The target is the phosphopantetheine-binding protein from Eubacteriales.

Target sequence: MSETEKRVKDIWSEVFHTSDIALTDNFFEIGGDSIKGMQIITKLNQQLSFIEVTDFFEYQTIADIAAKIDQDYSWRE

Starting antibody Fv, with VH and VL each numbered sequentially: VH: EVQLVESGPGLVQPSQSLSITCTVSGFDLNLDNVHWVRQSPGKGLEWLGVISGRGKTEYNAAFISRLSITKDNSKSQVFFKMNSLQPNDTAVYYCDRNKRGKQRLDYWGQGTLVTVSA VL: DVLMTQSPLSLPVSLGDQASISCRSSQTVLSSKGINYLEWYLQKPGQSPKLLIYKASNRYYGVPDRFSGSGSGTDFTLKISRVEAEDLGVYYCFQTDHDPPTFGGGTKLEIK

Folding the sequences together gives this model.
């Protein structure tokens, strides 16, 4: 588990009030909603990296969000 | 509060080199990218090049023979150098922030006017 | 290079009117992943450009919802539903799908 994955998992765990979340669990399938989504995005932007609402709907697992944060720093997506 | 500030010479003689320093704050130059764009009456806005957070450079092919972009992460500075200036290189030169993984120029410096005397 | 053609060059309006600005590219800017890499910037008098819209239709953080972008491929539109005095300036479209990235020539929004 990468350092970025650990930090993203900590944020999800705080918002969902449980640490029992796998890196590949889908946000919406484990009970995510728009309130939890905005809480996670706010915490990520404050603590780790800027993530937009549209990115969050595209990257719906801890692993996918962490990989987006860690991808090579090319200026292109 | 992301900021970029360009500092350039103002006036350049024909055939000489232009050097501009972009001093940044509020973001990590090791992670985010800095682009250079100029604005002239004749050609409007032109993209010139980019240096990535990891130091990779890409240049507009029209400028690649005379343009060099470098940086010093520890000083939070990006350096723009363009050789062989001519009067039609007179423009406002901008440095722009591109947050890693976000293909857009979300912060611009105020720009620095460079005049190449006729 | 991809040519970005904006129209009109100048758009005089009254405050409260809707404004519509067109940008057409000489090649598609719809990427192989289905993303339109088309942005809109506003340059107010005496200022540097500021990002308004990215990926054709997404408003950047802090941009009022009276601004909307639309279009795909080669034809794009920026609409301002109720023009305010603070909206005056020159609007530029910008494509980043092809190298080099290229700007449109600008559309000046001015009050009659």
């Amino acid at each position: 588990m990468s350092e970025t994955e650990k930090r993203v998992k900590d944020i999800w765990s705080e918002v969902f009030h449980t640490s029992d979340i796998a890196l590949t669990d889908n946000f919406f399938e484990i009970g995510g909603d728009s309130i939890k989504g905005m809480q996670i995005i706010t915490k990520l932007n404050q603590q780790l990296s800027f993530i937009e609402v549209t990115d969050f709907f595209e990257y719906q697992t801890i692993a996918d969000i962490a990989a987006k944060i860690d991808q090579d720093y090319s200026w292109r997506e | 509060e992301v900021q970029l500030v360009e500092s350039g010479p103002g006036l350049v003689q024909p055939s000489q080199s232009l050097s501009i320093t972009c001093t940044v704050s509020g973001f990590d130059l090791n992670l985010d990218n800095v682009h250079w764009v100029r604005q002239s009456p004749g050609k409007g806005l032109e993209w010139l090049g980019v240096i990535s957070g990891r130091g990779k450079t890409e240049y507009n092919a029209a400028f690649i023979s005379r343009l060099s972009i470098t940086k010093d992460n520890s000083k939070s500075q990006v350096f723009f150098k363009m050789n062989s200036l001519q009067p039609n290189d007179t423009a406002v030169y901008y440095c722009d922030r591109n947050k890693r993984g976000k293909q857009r120029l979300d912060y611009w410096g105020q720009g620095t006017l460079v005049t190449v005397s006729a | 290079d991809v040519l970005m053609t904006q129209s009109p060059l100048s758009l005089p309006v009254s405050l409260g009117d809707q404004a519509s600005i067109s940008c057409r590219s000489s090649q598609t800017v719809l990427s192989s992943k289905g993303i339109n890499y088309l942005e809109w910037y506003l340059q107010k008098p005496g200022q540097s450009p500021k990002l308004l819209i990215y990926k054709a239709s997404n408003r950047y953080y802090g941009v009022p919802d009276r601004f909307s972008g639309s279009g795909s491929g080669t034809d794009f539109t920026l609409k301002i539903s109720r023009v305010e005095a603070e909206d005056l300036g020159v609007y530029y479209c910008f494509q980043t799908d092809h190298d080099p990235p290229t700007f449109g020539g600008g559309t000046k929004l001015e009050i009659k």

All structures here are models, and every statement about binding is a prediction drawn from the modeled interface rather than a measurement.

## Variant 1: VH 99 and 100

VH Lys99 to Glu and VH Arg100 to Tyr, both in CDR-H3, together make no appreciable difference in the prediction. In the starting design, Lys99 rests against target Phe50 and Arg100 hydrogen-bonds to target Ser49. The pair replaces positive charges with an acid and an aromatic ring, but the resulting complex is too uncertain to show where they go. The starting design remains the incumbent, the best design so far.

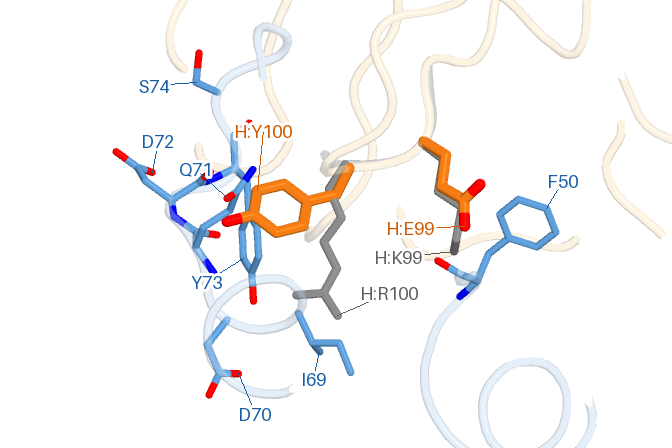
VH Lys99 to Glu and Arg100 to Tyr are overlaid on the earlier pose near target Phe50 and Tyr73, with old side chains gray, new ones orange and target residues blue. Each close-up shows one of several predicted models, with close polar atoms joined by dashes; the description keeps to bonds found in a majority of the models.

## Variant 2: VH 50 and VL 101

The combination of VH Val50 to Asp in CDR-H2 and VL Pro101 to Arg in CDR-L3 is disfavored by the calculation. Both original residues lie against target Trp75, giving its indole ring nonpolar surroundings. Placing charges there plausibly costs hydration without supplying a partner in return. The variant has no reliable pose, however, and neither substitution can be blamed alone. The incumbent stays.

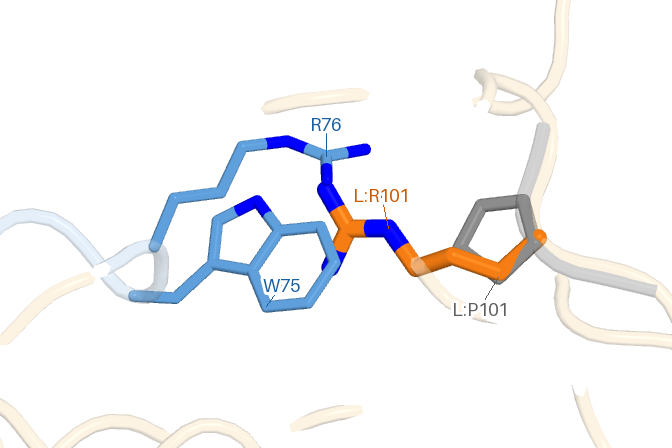
VL Pro101 to Arg is overlaid on the earlier pose beside target Trp75 and Arg76.

## Variant 3: VH 100

VH Arg100 to Tyr, now alone, comes out level with the incumbent in the prediction. The arginine's hydrogen bond to target Ser49 disappears, and the tyrosine finds no lasting partner. That bond seems to contribute little in this pose, and the substitution is not kept.

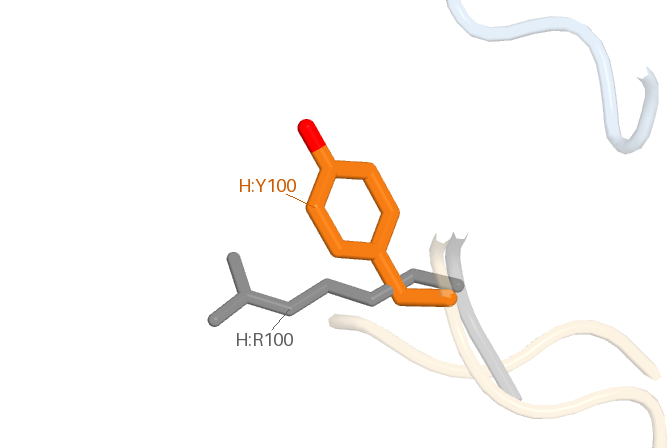
VH Arg100 to Tyr is shown with the old binder laid onto the new pose, where no target residue is close enough to draw.

## Variant 4: VH 31 and 102

Pairing VH Leu31 to Ile in CDR-H1 with VH Lys102 to His in CDR-H3 is computed to be about neutral. The pose shifts, and the backbone of Ile31 hydrogen-bonds to target Tyr73, whereas Leu31 has no stable contact. Lys102 only grazes target Glu52 and Glu77, and histidine holds no contact there. A new hydrogen bond evidently does not guarantee a predicted gain. Neither substitution is retained.

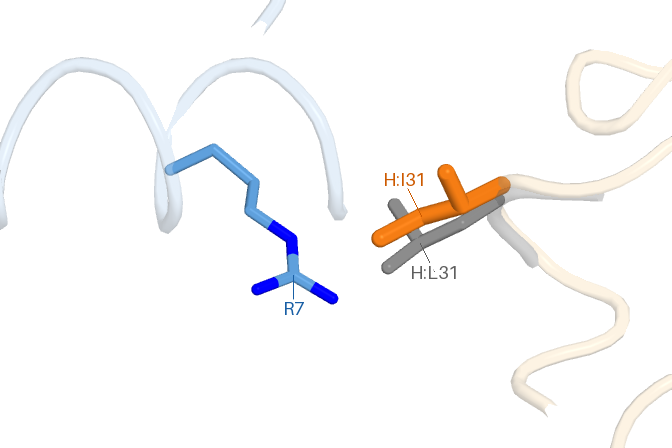
VH Leu31 to Ile appears near target Arg7, with the old binder laid onto the new pose.

## Variant 5: VH 30

VH Asn30 to Phe, in CDR-H1, is computed to be favorable. The asparagine has no consistent contact, while the phenyl ring lies against Glu3, Thr4 and Arg7 on a target helix. These residues are polar, but their carbon atoms offer a surface that a broad ring can cover.

The pose also shifts. VH Asp28 gains a salt bridge to target Arg7, and VH Leu31 packs against target Leu48 while its backbone hydrogen-bonds to target Tyr73. The benefit probably reflects this wider engagement of the loop as well as the ring itself. This variant becomes the incumbent.

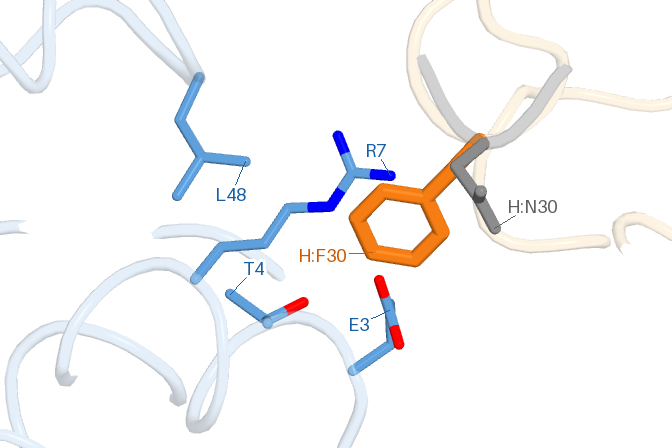
VH Asn30 to Phe is shown among target Glu3, Thr4, Arg7 and Leu48, with the old binder laid onto the new pose.

## Variant 6: VH 30

VH Phe30 to Leu comes out behind in the prediction. The ring that covers target Glu3, Thr4 and Arg7 gives way to a smaller, branched group, and the complex can no longer be modeled with confidence. Since leucine is also hydrophobic, the likely requirement is the size or flat shape of the ring. Phe30 stays.

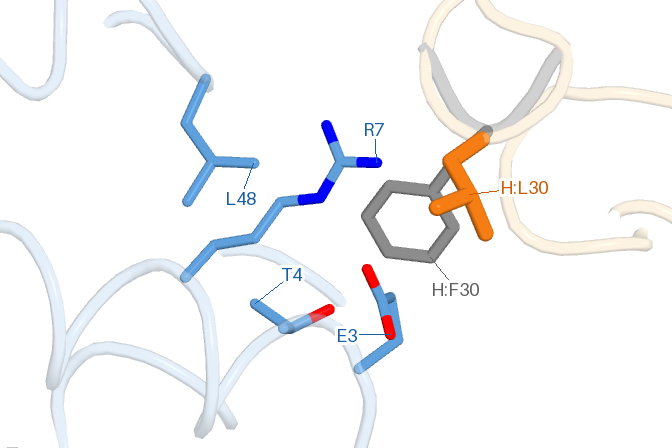
VH Phe30 to Leu is overlaid on the earlier pose beside target Glu3, Thr4, Arg7 and Leu48.

## Variant 7: VH 100

On the Phe30 background, VH Arg100 to Tyr is favored by the calculation. Here the arginine hydrogen-bonds to the backbone of target Asn45 and Gln46 and touches target Leu48. Tyrosine instead hydrogen-bonds to target Ser49 and packs against both Ser49 and Tyr73, a site that suits a ring with a polar tip. The variant becomes the incumbent despite losing a salt bridge between VH Arg104 and target Glu77.

The same substitution is neutral in variant 3. The pose adopted with Phe30 apparently brings partners within the tyrosine's reach, so a substitution must be judged in its context.

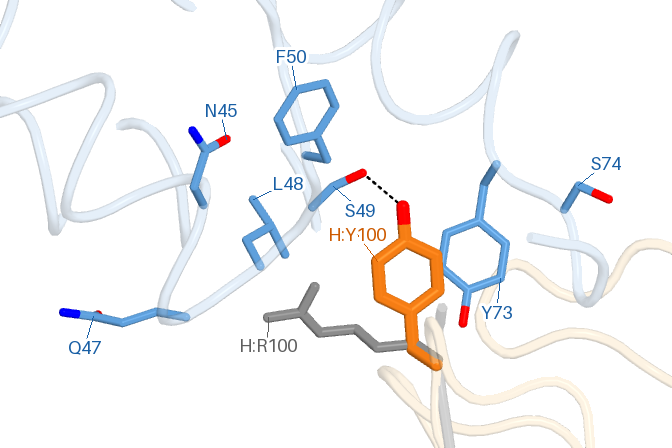
VH Arg100 to Tyr is shown with target Asn45, Leu48, Ser49, Phe50 and Tyr73.

## Variant 8: VH 52

With VH Ser52 to Asn in CDR-H2, the design comes out ahead in the prediction. Both side chains pack against target Tyr73, and the larger amide may fit the ring more closely. Elsewhere, VH Arg104 recovers its salt bridge to target Glu77, while VH Phe30 loses a contact with target Leu48. These contacts do not clearly explain the gain. Asn52 is carried forward.

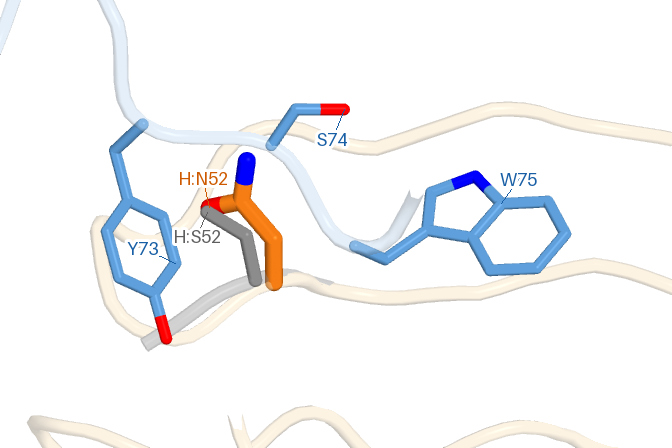
VH Ser52 to Asn is shown beside target Tyr73, Ser74 and Trp75.

## Variant 9: VH 100

The calculation finds little to choose between the incumbent and VH Tyr100 to Thr. Threonine gives up the contacts with target Ser49, but it packs against target Tyr73 and hydrogen-bonds to it. The backbone of VH Gly53 also bonds to Tyr73, while VL Pro101 leaves target Trp75. An aromatic ring thus seems dispensable here when another neutral, hydroxyl-bearing residue engages Tyr73. With no advantage for threonine, Tyr100 remains.

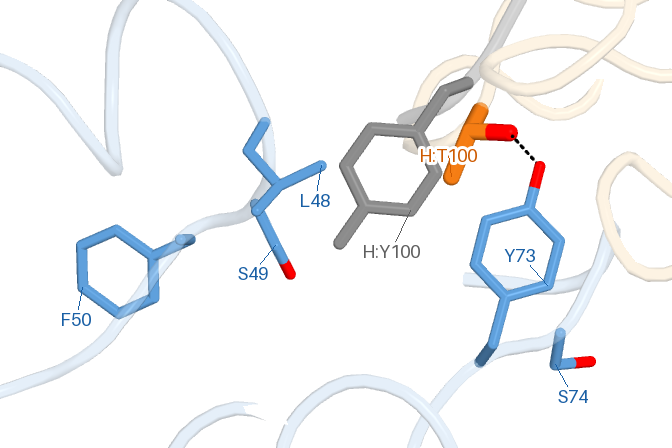
VH Tyr100 to Thr is shown among target Leu48, Ser49, Phe50 and Tyr73.

## Variant 10: VH 31 and VL 97

VH Leu31 to Ile, together with VL Asp97 to Glu in CDR-L3, is computed to be favorable. Isoleucine keeps leucine's packing against target Leu48 and its backbone hydrogen bond to target Tyr73. Either acid at VL 97 only brushes target Arg76.

The differences lie at other positions. VH Phe30 regains target Leu48, VH Asn52 hydrogen-bonds to the backbone of target Tyr73, and VH Tyr100 bonds to the backbone of target Phe50. A subtle reseating of the loops could account for this, though neither substitution can be credited alone. Both enter the incumbent.

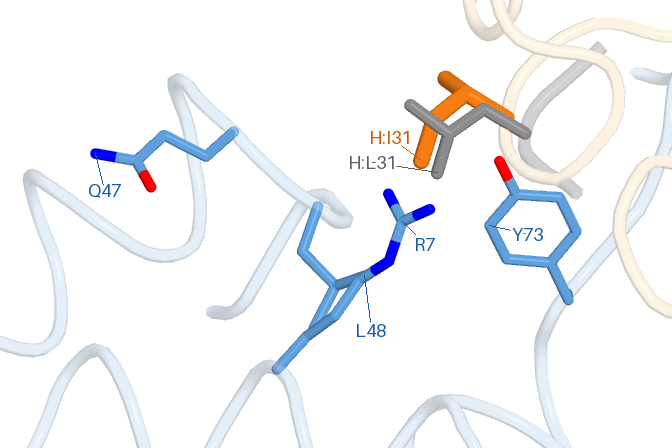
VH Leu31 to Ile is shown with target Arg7, Gln47, Leu48 and Tyr73.

## Variant 11: VH 98 and 102

Two CDR-H3 substitutions, VH Asn98 to Ile and VH Lys102 to Gln, jointly come out ahead in the prediction. Asn98 scarcely reaches target Trp75, whereas isoleucine packs against it, giving the indole a nonpolar neighbor. Position 102 stays at the fringe of target Glu77. Isoleucine is therefore the likelier contributor, although it is not tested alone.

VH Asn33 and the backbone of VH Gly53 gain hydrogen bonds to target Tyr73. In exchange, VH Asn52 loses its bond to that residue's backbone, VH Arg54 loses one to target Thr4, and VL Thr96 stops packing on Trp75. Both substitutions are kept.

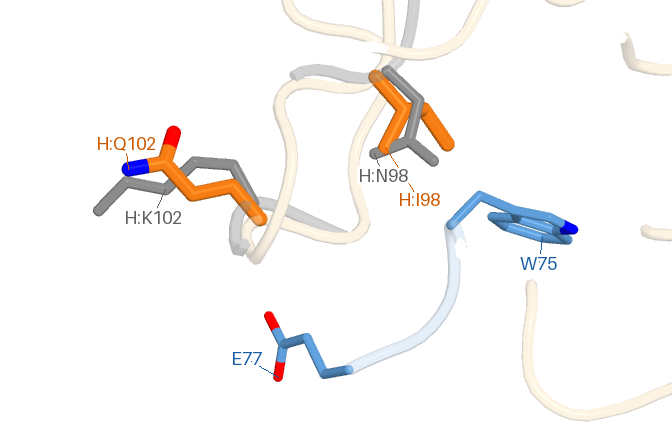
VH Asn98 to Ile and Lys102 to Gln are shown with target Trp75 and Glu77.

## Variant 12: VH 52 and 100

VH Asn52 to His combined with VH Tyr100 to Arg is strongly disfavored by the calculation. Histidine still packs against target Tyr73 and also reaches target Trp75, as do VL Thr96 and Pro101. Arginine, however, abandons the tyrosine's contacts with target Ser49, Phe50 and Tyr73, turning to Leu48 and the backbone of Asn45. VH Ile31 also loses its backbone bond to Tyr73.

Variant 7 suggests that arginine explains part of the loss, but histidine may share the blame. The extra packing on Trp75 does not compensate, and the incumbent stands.

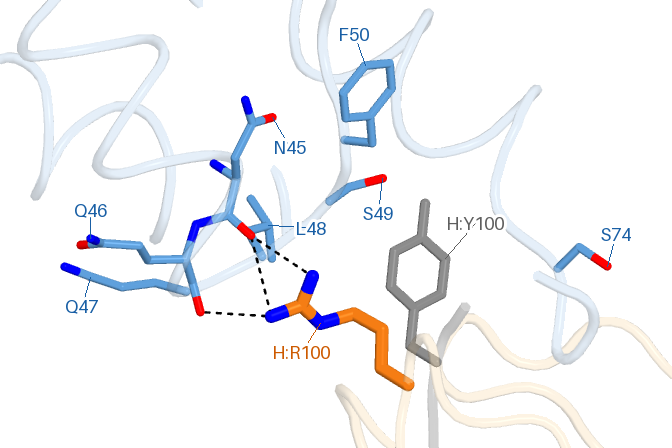
VH Tyr100 to Arg is shown with target Asn45, Leu48, Ser49 and Phe50.

## Variant 13: VH 30 and 102

Taken together, VH Phe30 to Leu and VH Gln102 to Leu are computed to be highly unfavorable. In the incumbent, Phe30 spans target Glu3, Thr4, Arg7 and Leu48, while Gln102 merely skirts target Glu77. The variant yields no trustworthy pose. Removing the ring is the probable main cause, given variant 6, although a hydrophobic residue near Glu77 could add to the cost. Both are discarded.

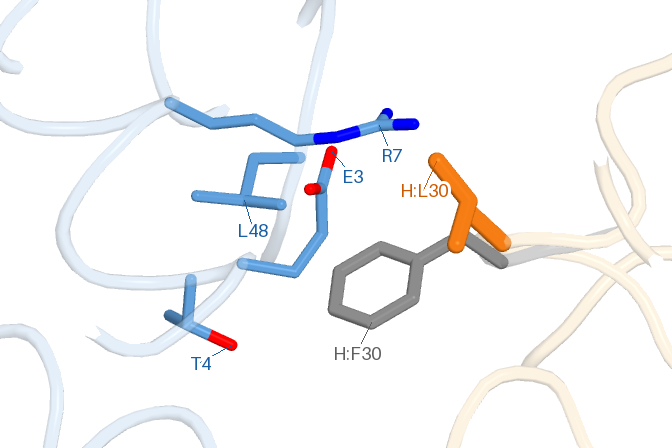
VH Phe30 to Leu is overlaid on the earlier pose near target Glu3, Thr4, Arg7 and Leu48.

## Variant 14: VL 35 and 99

VL Ile35 to Tyr in CDR-L1 and VL Asp99 to Thr in CDR-L3 leave the prediction essentially unchanged. Ile35 has only a marginal contact with target Glu77, and tyrosine makes none that persists. Threonine replaces the salt bridge to target Arg76 with a hydrogen bond, while VL Lys33 gains a bond to the backbone of Glu77. A neutral polar partner may suffice for Arg76, or the changes may offset each other. The incumbent is retained.

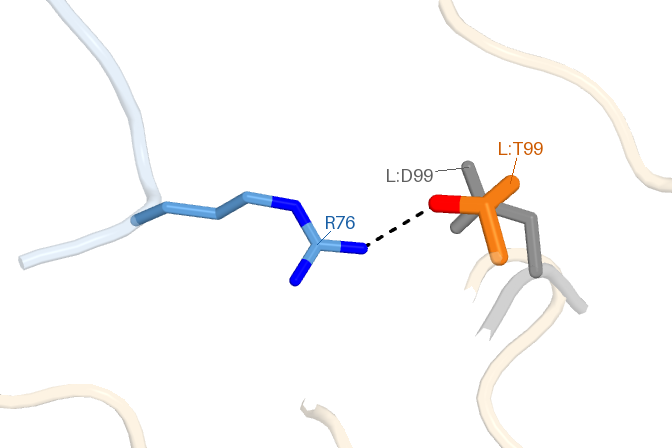
VL Asp99 to Thr is shown beside target Arg76.

## Variant 15: VL 29

VL Val29 to Leu, in CDR-L1, is neither favored nor disfavored by the calculation. Neither side chain makes a sustained contact with the target, so the added carbon presumably has nothing to contribute to the interface. Val29 stays.

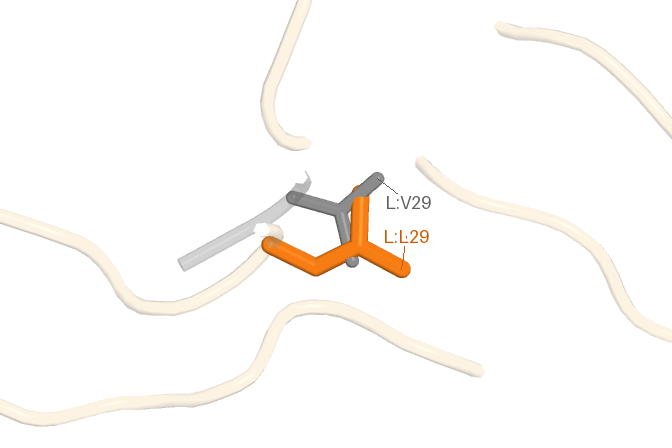
VL Val29 to Leu is shown with no target residue near enough to draw.

## The resulting design

The best design is variant 11, which comes out far ahead of the start in the prediction and has a confidently modeled interface. It carries VH Phe30, Ile31, Asn52, Ile98, Tyr100 and Gln102, along with VL Glu97.

Final sequence: VH: EVQLVESGPGLVQPSQSLSITCTVSGFDLFIDNVHWVRQSPGKGLEWLGVINGRGKTEYNAAFISRLSITKDNSKSQVFFKMNSLQPNDTAVYYCDRIKYGQQRLDYWGQGTLVTVSA VL: DVLMTQSPLSLPVSLGDQASISCRSSQTVLSSKGINYLEWYLQKPGQSPKLLIYKASNRYYGVPDRFSGSGSGTDFTLKISRVEAEDLGVYYCFQTEHDPPTFGGGTKLEIK

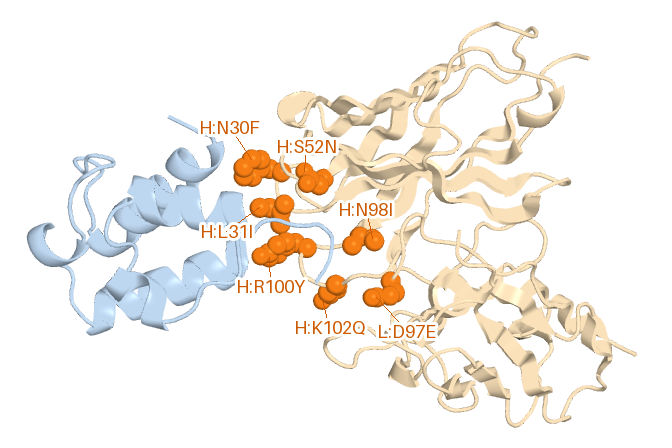
The whole final complex is shown with the target pale blue, the binder pale orange and the side chains that differ from the start as orange spheres.

## What the target wants

The predictions favor a binder that surrounds target Tyr73 and Trp75. Trp75 takes packing from VH Asn33, His35, Val50, Ile98 and Gln103, with a hydrogen bond from VH Glu58. Tyr73 takes packing from VH Asn52, Arg54 and Tyr100, and hydrogen bonds from VH Asn33 and the backbones of VH Ile31 and Gly53. VH 100 does best with a neutral, hydroxyl-bearing side chain, either tyrosine or threonine.

On the helical side, the calculation favors an aromatic ring at VH 30 against target Glu3, Thr4 and Arg7, with an aliphatic residue at VH 31 against target Leu48.

Complementary charges complete the modeled interface. VH Asp28 pairs with target Arg7, VH Arg54 with target Asp70, and VH Arg104 and VL Lys55 with target Glu77, which also hydrogen-bonds to VH Gln103 and VL Tyr37. VL Asp99 pairs with target Arg76, though threonine may serve as well. Most of these pairings are not tested by substitution.

The predictions argue against leucine at VH 30, arginine at VH 100 once Phe30 is present, and charging VH 50 and VL 101 together beside Trp75. They offer little reason to alter a position such as VL 29 that stays clear of the target.